# Reading an antibody interface with a DUF3806 protein

The starting design was an antibody Fv set against a DUF3806 domain-containing protein from an Acidobacteriota bacterium. All structures and outcomes here came from prediction, not from experiment.

Target: MNQLKAIEENAELVINGVGRMCGVQLDYDEKSVEWLDGYIKRNRKDFDEKTVEKMTNILGSFLGECIRRNFGGEWKISENGFGIIFDSKNAVYPFAKTEKHLRNGSEDSIVGLYKMIPVVFNK

Starting design: VH: DVQLQESGPSLVKPSQTLSLTCSVTGDSIRREPRSWIRKFPGNRLEYMGFVTYTGNARYNPSLKSRISITRDTSKNQYYLDLNSVTTEDTATYYCANHNLDYWGQGTLVTVSA VL: DIVLTQSPATLSVTPGNSVSLSCRASQSISDFLHWYQQKSHESPRLLIKYATTLESGIPSRFSGSGSGTDFTLSINSVETEDFGMYFCQQKERRIPTFGGGTKLEIK

Co-folded model of the target and the binder:
């Protein structure tokens, strides 16, 4: 299966599914990442293992697409996993970050990652 | 099919602003950053910068004081403005996707008195 | 800035023969090197990304090799449609830069 197509479809599920069900208009922007950070905070303790896996795929796809569409980079498999590669020294791993936020809480905040990208990567 | 098409004047006088439009069909400019590149006489290529649909832009430092890249998501278009042009800005201007895998046909802009 | 130096500037070849085009980076760029073809009156066309990965739809007679500072584009059994300009491009830094190009022409 084309993994990139699945990522785009999963990202659209956040806008058209989660956002619609929660009555929030979402887009691929920082404000929507902030809303999702709150969504994880409010709901993560109620998620079982299967739900964490599914939400990692869906929310990780959305986080990655927000990053790629606003800061650039390219989805690529590397030795450190599947992520968004900006150059030889700069990469982010949205699925891993999203999973950590779901499991560990705000110490691994997705909005923290998102806001650091233009500061750290000089983007 | 994704298509990018440059449009604008082919002749600009020195000290004026060069203004170009990239019209995108078959894809949304919301899907990735959109770039401008130019090719000078003598085949030298120069990446100029990109813009995102939310208005974030990043420019080649050599052009930073003169360049502006903007967009209009409702028209699915993005734009290049290059201020204070000289004859050294004569080039073929291309719009392209962020990863430079899709390019427009290019438009030659001559800067001449 | 990362400078890409392409050599030779012009390469004359008889169709059917094989050629190699060189691109050298002023500092290591790992495998963040891409190759483009541009024929007269056409836009650049991506051939190879990340030094070795052939783009979909590009003939298998094209191949890329190298990493770090020395990169090569090879064309096995050049065809008449292959004549034109070839550029390398790096994206190891935020702003891509291009090599000066190699003109592939009929001998």
């Amino acid at each position: 299966m084309n993994q990139l197509k699945a990522i785009e479809e999963n990202a659209e599920l956040v806008i058209n599914g989660v956002g619609r069900m929660c009555g929030v208009q979402l887009d691929y922007d920082e404000k929507s990442v902030e809303w999702l950070d709150g969504y994880i905070k409010r709901n993560r303790k109620d998620f079982d293992e299967k739900t964490v896996e599914k939400m990692t795929n869906i929310l990780g796809s959305f986080l990655g697409e927000c990053i790629r569409r606003n800061f650039g980079g390219e989805w690529k498999i590397s030795e450190n996993g599947f992520g968004i590669i900006f150059d030889s020294k700069n990469a982010v791993y949205p699925f891993a970050k999203t999973e950590k936020h779901l499991r560990n809480g705000s110490e691994d905040s997705i909005v923290g990652l998102y806001k650091m990208i233009p500061v750290v990567f000089n983007k | 099919d994704v298509q990018l098409q440059e449009s604008g004047p082919s002749l600009v006088k020195p000290s004026q602003t060069l203004s170009l439009t990239c019209s995108v069909t078959g894809d949304s400019i919301r899907r990735e950053p959109r770039s401008w590149i130019r090719k000078f006489p003598g085949n030298r290529l120069e990446y100029m910068g990109f813009v995102t649909y939310t208005g974030n832009a990043r420019y080649n430092p050599s052009l930073k004081s003169r360049i502006s890249i903007t967009r209009d998501t409702s028209k699915n278009q993005y734009y290049l403005d290059l201020n204070s042009v000289t004859t050294e800005d004569t080039a073929t201007y291309y719009c392209a996707n962020h990863n430079l895998d899709y390019w427009g046909q290019g438009t030659l802009v001559t800067v001449s008195a | 800035d990362i400078v890409l130096t392409q050599s030779p500037a012009t390469l004359s070849v008889t169709p059917g023969n094989s050629v190699s085009l060189s691109c050298r980076a002023s500092q290591s760029i790992s495998d963040f090197l891409h190759w483009y073809q541009q024929k007269s009156h056409e836009s650049p066309r991506l051939l190879i990304k990340y030094a070795t990965t052939l783009e979909s739809g590009i003939p298998s007679r094209f191949s890329g090799s190298g990493s770090g500072t020395d990169f090569t584009l090879s064309i096995n059994s050049v065809e008449t449609e292959d004549f034109g300009m070839y550029f390398c491009q790096q994206k190891e830094r935020r702003i891509p830069t291009f090599g000066g190009g190699t003109k592939l022409e009929i001998k």

Numbering runs sequentially along each chain, not by an antibody convention.

The heavy chain lay against the target's helical Arg68, Arg69 and Asn70. In CDR-H1, Arg30 and Arg31 formed salt bridges with target Asp27 and Glu8. In CDR-H2, Tyr53 met target Asp27 and Tyr28, Thr52 and Thr54 met Asn70, and Arg58 reached Asn122 and Lys123.

The light chain covered the target's strands and neighbouring loops. Its Lys49 and Tyr50 engaged target Glu74, Phe32 rested on Ile85, Asp87 and Ser88, and Glu92 and Arg94 hydrogen-bonded to Ser88 and Asn122, respectively. This design was the first incumbent, the best so far, on which mutations were tried.

## Trial 1

Heavy-chain Thr52Val + Thr54Asn was predicted to improve binding and became the incumbent. Val52 packed against target Asn70 as threonine had, while Asn54 replaced a side-chain hydrogen bond to Asn70 with a backbone one and added packing. Heavy-chain Tyr53 exchanged its bond to the target's Tyr28 backbone for packing and a backbone bond with Arg69. CDR-H2 may have settled more snugly, though neither mutation was tested alone.

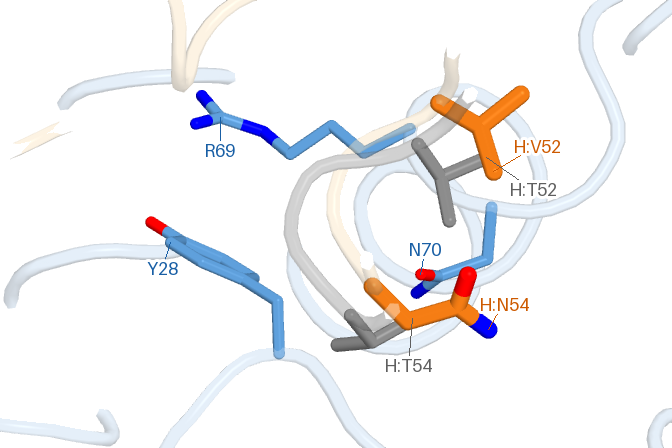
Heavy-chain Thr52Val + Thr54Asn beside target Tyr28, Arg69 and Asn70, with old side chains gray, new ones orange and target residues blue. Each close-up shows one of several predicted models, with close polar atoms joined by dashes; a bond that most other predictions lack is treated as absent in the text.

## Trial 2

Heavy-chain Pro33Asn + light-chain Ser30Thr gave a large predicted loss. Proline had only grazed the target; Asn33 bonded to the backbone of target Arg68, but heavy-chain Asn54 lost its bond to Asn70. Light-chain position 30 still just brushed target Ser88. Proline's rigidity may have supported the heavy-chain loops.

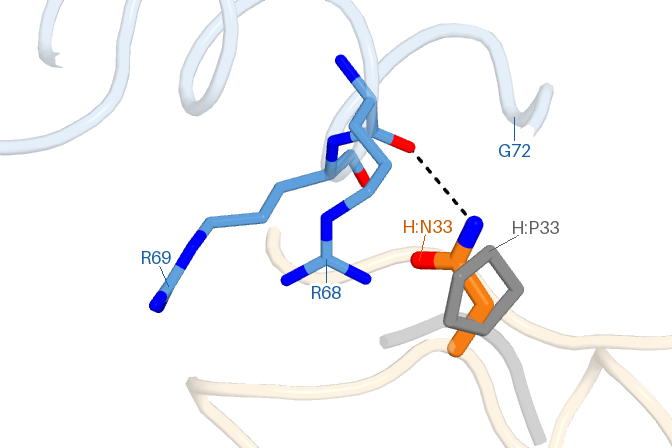
Heavy-chain Pro33Asn with target Arg68, Arg69 and Gly72.

## Trial 3

Heavy-chain Arg30Lys + light-chain Phe32Val was predicted to impair binding severely, and the variant could not be placed reliably. Arg30 had made a backbone bond to target Arg69, and Phe32 had covered Ile85, Asp87 and Ser88. Valine may be too short for that patch, but the lysine could also have contributed.

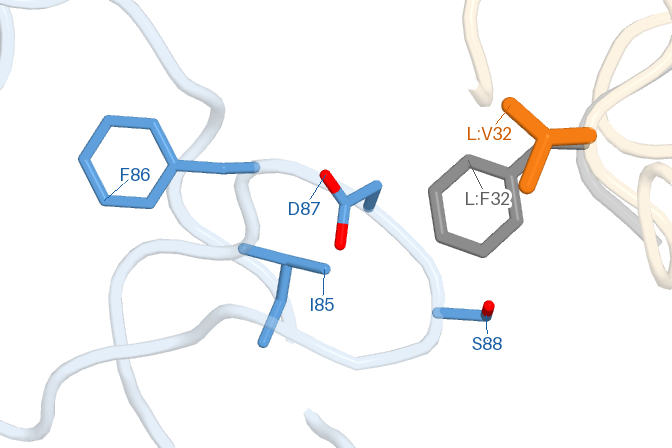
Light-chain Phe32Val with target Ile85, Phe86, Asp87 and Ser88.

## Trial 4

A large predicted loss followed heavy-chain Arg31Asp + light-chain Phe32Asn + Tyr50Gln. No dependable binding mode emerged. Aspartate put negative charge where arginine had paired with target Glu8, while two amides replaced rings that had packed on the target's Ile85 and Glu74 patches. Any of these could have been costly.

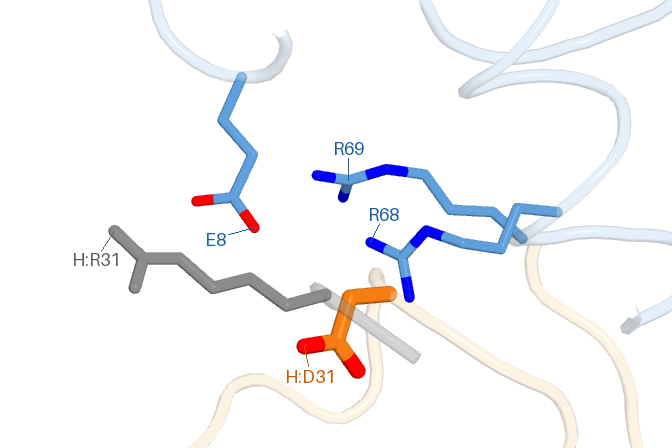
Heavy-chain Arg31Asp with target Glu8, Arg68 and Arg69.

## Trial 5

Light-chain Asp31Asn + Phe32Leu + Arg94Gly was predicted to impair binding greatly, leaving the binder's position uncertain. The mutations removed a negative charge near target Lys76, the ring over Ile85, and an arginine that had bonded to Asn122. Their effects could not be separated.

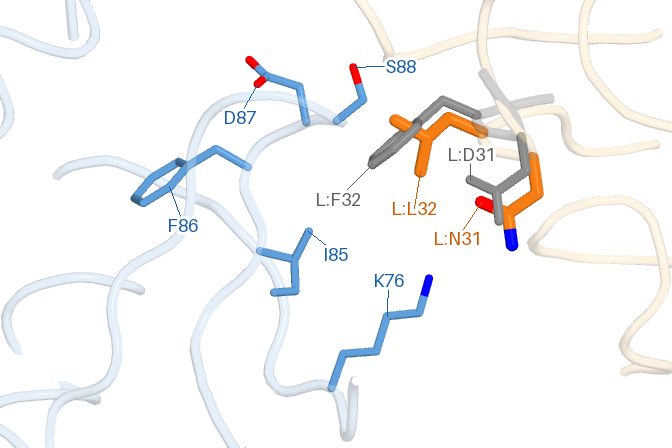
Light-chain Phe32Leu + Asp31Asn with target Lys76, Ile85, Asp87 and Ser88.

## Trial 6

Heavy-chain Arg31Lys + light-chain Lys91Arg left predicted binding about the same, so the incumbent stayed. Lys31 kept the salt bridge to target Glu8 and the backbone bond to Arg68, and added packing on Arg69. Light-chain position 91 still only skimmed target Phe86. Either long, positive side chain apparently suited Glu8.

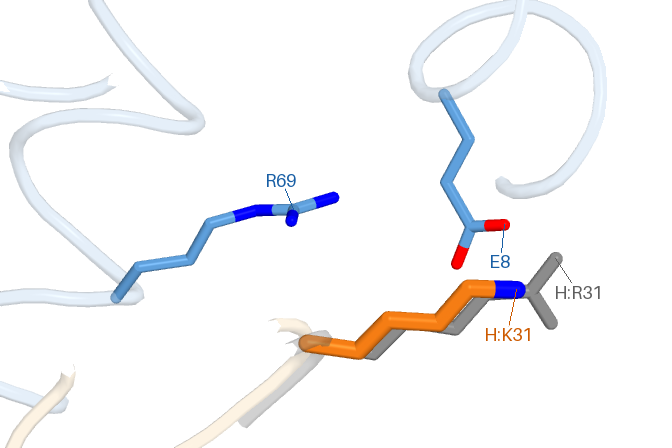
Heavy-chain Arg31Lys with target Glu8 and Arg69.

## Trial 7

With heavy-chain Arg31Lys + light-chain Phe32Met, predicted binding was essentially unchanged, and the pair was not kept. Lys31 behaved as before. Met32 retained packing on target Asp87 and Ser88 but not Ile85, suggesting that a long, flexible, nonpolar side chain could stand in for the ring.

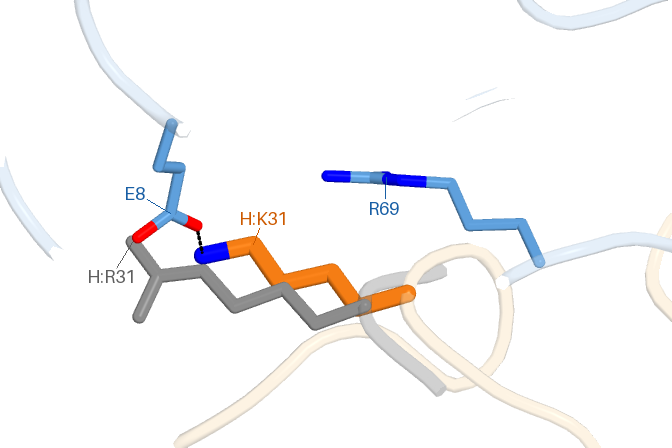
Heavy-chain Arg31Lys with target Glu8 and Arg69.

## Trial 8

Heavy-chain Arg30Thr + Val52Thr produced a predicted loss. Thr30 kept the backbone bond to target Arg69, and Thr52 still packed on Asn70. Heavy-chain Asn54 gained a bond to Asn70, while Arg58 lost one to target Lys123. These small shifts did not clearly explain the result; removing positive charge near target Asp27 may have mattered.

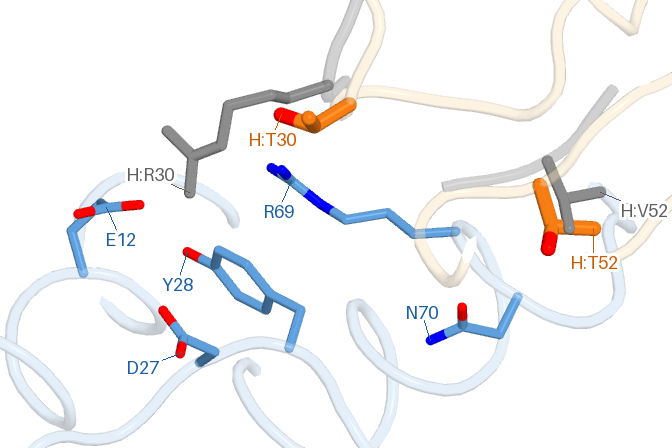
Heavy-chain Arg30Thr + Val52Thr with target Glu12, Asp27, Arg69 and Asn70.

## Trial 9

Heavy-chain Tyr53Phe + light-chain Arg94Ser made little difference to predicted binding and was set aside. Phe53 kept only the packing on target Tyr28, losing the bonds to Asp27 and Arg69. Ser94 let go of target Asn122, and heavy-chain Arg58 lost its bond to Lys123. These polar contacts thus seemed dispensable.

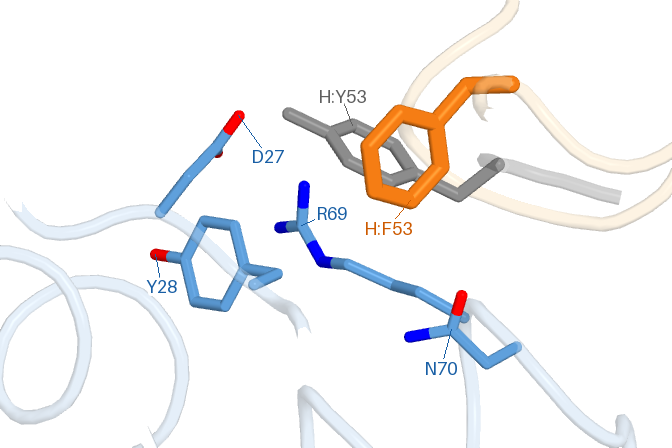
Heavy-chain Tyr53Phe with target Asp27, Tyr28, Arg69 and Asn70.

## Trial 10

Heavy-chain Glu32Gly brought a predicted gain and was carried forward. Glutamate had only brushed target Arg68, and glycine lightly touched Arg68 and Arg69. The new packing appeared nearby, between heavy-chain Arg30 and target Tyr28. Glycine's small size and backbone freedom may have let CDR-H1 sit better.

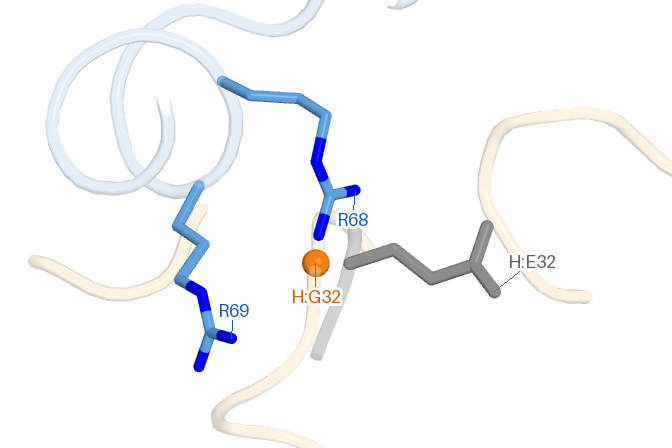
Heavy-chain Glu32Gly with target Arg68 and Arg69.

## Trial 11

Heavy-chain Pro33Glu + Tyr53Arg + Arg58Leu was predicted to impair binding sharply, with no trustworthy placement on the target. Arg58 had by then been marginal, just reaching target Asn122. Likelier causes were losing the rigid proline or putting positive charge where Tyr53 had packed against target Arg69.

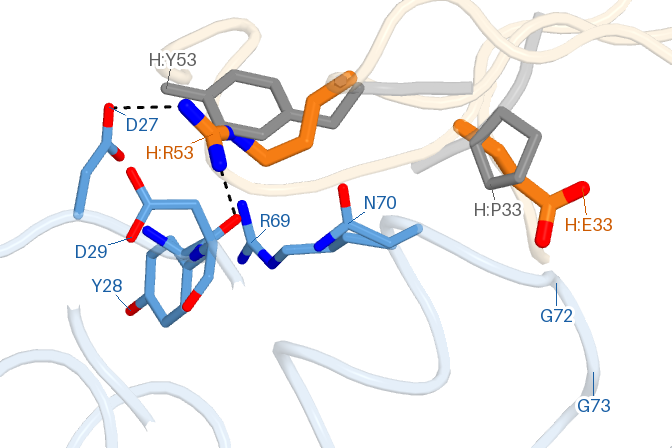
Heavy-chain Tyr53Arg + Pro33Glu with target Asp27, Tyr28, Arg69 and Gly72.

## Trial 12

Heavy-chain Arg31His alone caused a large predicted loss, and the complex no longer had a convincing arrangement. Arginine had formed the salt bridge to target Glu8. Histidine is shorter and mostly neutral at physiological pH. Since lysine had been tolerated, this position probably needed positive charge with enough reach.

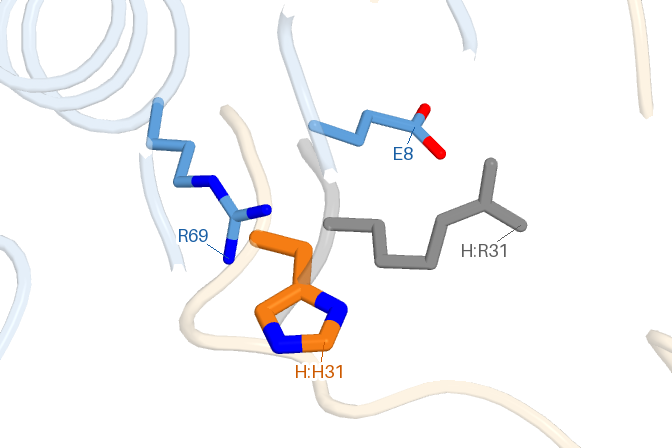
Heavy-chain Arg31His with target Glu8 and Arg69.

## Trial 13

Heavy-chain Arg58Tyr + light-chain Thr53Ser + Arg93Ser was predicted to improve binding and became the incumbent. Heavy-chain position 58 traded a glancing contact with target Asn122 for one with Asn70. Neither light-chain position touched the target consistently, before or after. The contacts did not explain the gain, although shedding two peripheral positive charges might have helped.

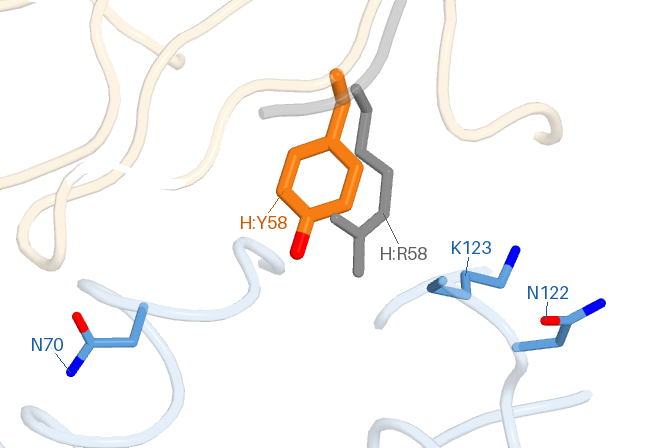
Heavy-chain Arg58Tyr with target Asn70, Asn122 and Lys123.

## Trial 14

For heavy-chain Tyr53Trp + Asn54Gln, the predicted loss was large. Trp53 still packed on target Tyr28 and Arg69 and bonded to Asn70, but lost the bonds to Asp27 and Arg69. Gln54 left Asn70 for target Asp29. Heavy-chain Arg30 lost its Tyr28 packing and a salt bridge it had acquired with target Glu12. The larger side chains may have displaced both loops, outweighing new contacts at target Gly72 and Ser88.

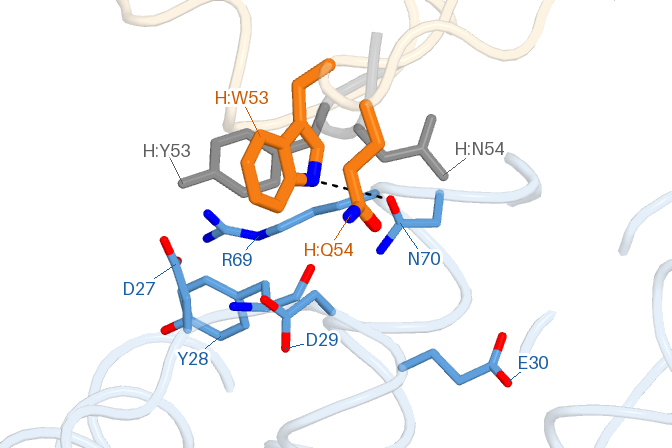
Heavy-chain Tyr53Trp + Asn54Gln with target Asp27, Tyr28, Asp29, Arg69 and Asn70.

## Trial 15

Light-chain Phe32Leu + Tyr50Lys + Glu92Gln was predicted to impair binding severely, and its placement was unreliable. Glutamine removed a negative charge close to target Asp87, potentially a benefit, but altered a hydrogen-bond partner of Ser88. Two packing rings also disappeared, and Lys50 brought positive charge near target Lys76 as well as Glu74. No single cause was isolated.

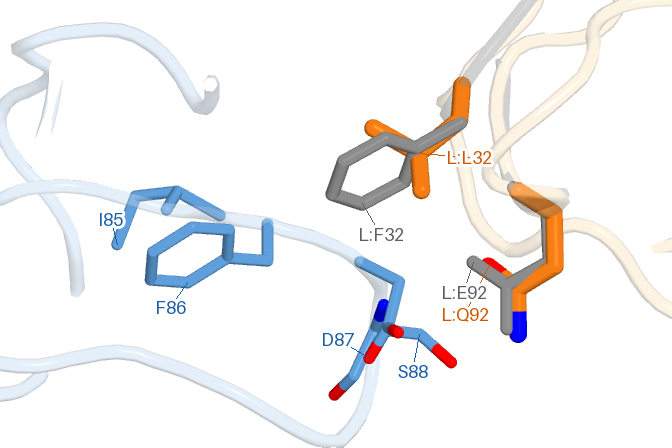
Light-chain Glu92Gln + Phe32Leu, laid onto the earlier design's pose, with target Ile85, Phe86, Asp87 and Ser88.

## Trial 16

Heavy-chain Tyr53Ile had no clear effect on predicted binding and was not adopted. Ile53 lost the hydrogen bond to target Asp27 but packed on Tyr28, Arg69 and Asn70 and kept the backbone bond to Arg69. Heavy-chain Arg30 lost its contacts with target Glu12 and Tyr28, so those alone hardly explained trial 14. Nonpolar packing seemed sufficient at position 53.

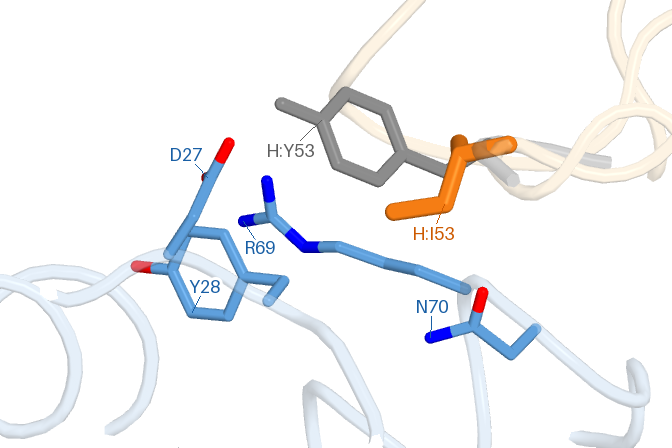
Heavy-chain Tyr53Ile with target Asp27, Tyr28, Arg69 and Asn70.

## Trial 17

Heavy-chain Arg30Thr + Asn54Thr + light-chain Ser93Asn led to a large predicted loss. Thr30 gave up salt bridges with target Glu12 and Asp27, packing on Tyr28 and the backbone bond to Arg69. Thr54 kept its backbone bond to target Asn70 but lost the packing, and heavy-chain Tyr53 released Asp27. Light-chain Asn93 only grazed target Asp87. As in trial 8, losing Arg30 was a plausible but unisolated cause.

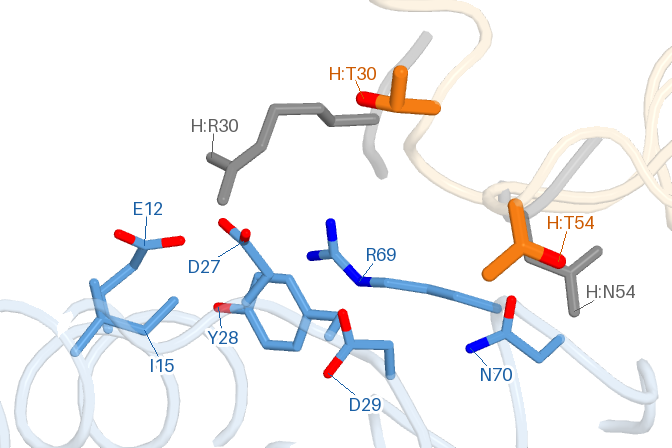
Heavy-chain Arg30Thr + Asn54Thr with target Glu12, Asp27, Tyr28, Arg69 and Asn70.

## The resulting design

The best design was the incumbent from trial 13, with a confidently modelled interface and a large predicted gain over the start. It carried heavy-chain Glu32Gly + Thr52Val + Thr54Asn + Arg58Tyr and light-chain Thr53Ser + Arg93Ser.

Final design: VH: DVQLQESGPSLVKPSQTLSLTCSVTGDSIRRGPRSWIRKFPGNRLEYMGFVVYNGNAYYNPSLKSRISITRDTSKNQYYLDLNSVTTEDTATYYCANHNLDYWGQGTLVTVSA VL: DIVLTQSPATLSVTPGNSVSLSCRASQSISDFLHWYQQKSHESPRLLIKYATSLESGIPSRFSGSGSGTDFTLSINSVETEDFGMYFCQQKESRIPTFGGGTKLEIK

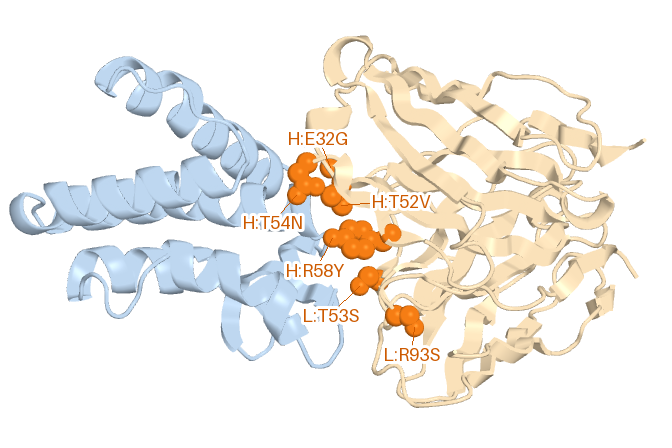
The whole final complex, with the target pale blue, the binder pale orange and side chains that differ from the start as orange spheres.

## What the target wanted

On the heavy chain, the predictions favored arginine or lysine at 31, facing target Glu8, and arginine at 30, near Glu12 and Asp27. They favored glycine at 32, with proline retained at 33. Around target Tyr28, Arg69 and Asn70, they preferred Val52 and Asn54 flanking tyrosine, phenylalanine or isoleucine at 53.

On the light chain, they favored phenylalanine or methionine at 32, over target Asp87 and Ser88. The best design also kept Lys49 and Tyr50 at target Glu74, Asp31 at Lys76 and Glu92 at Ser88, though none was tested alone. Arg94 seemed replaceable by serine.

The clearest thing to avoid was histidine at heavy-chain 31. Predicted losses from combined mutations also cautioned against aspartate there, replacing heavy-chain Arg30 or Pro33, enlarging heavy-chain 53 and 54 together, and putting valine, leucine or asparagine at light-chain 32.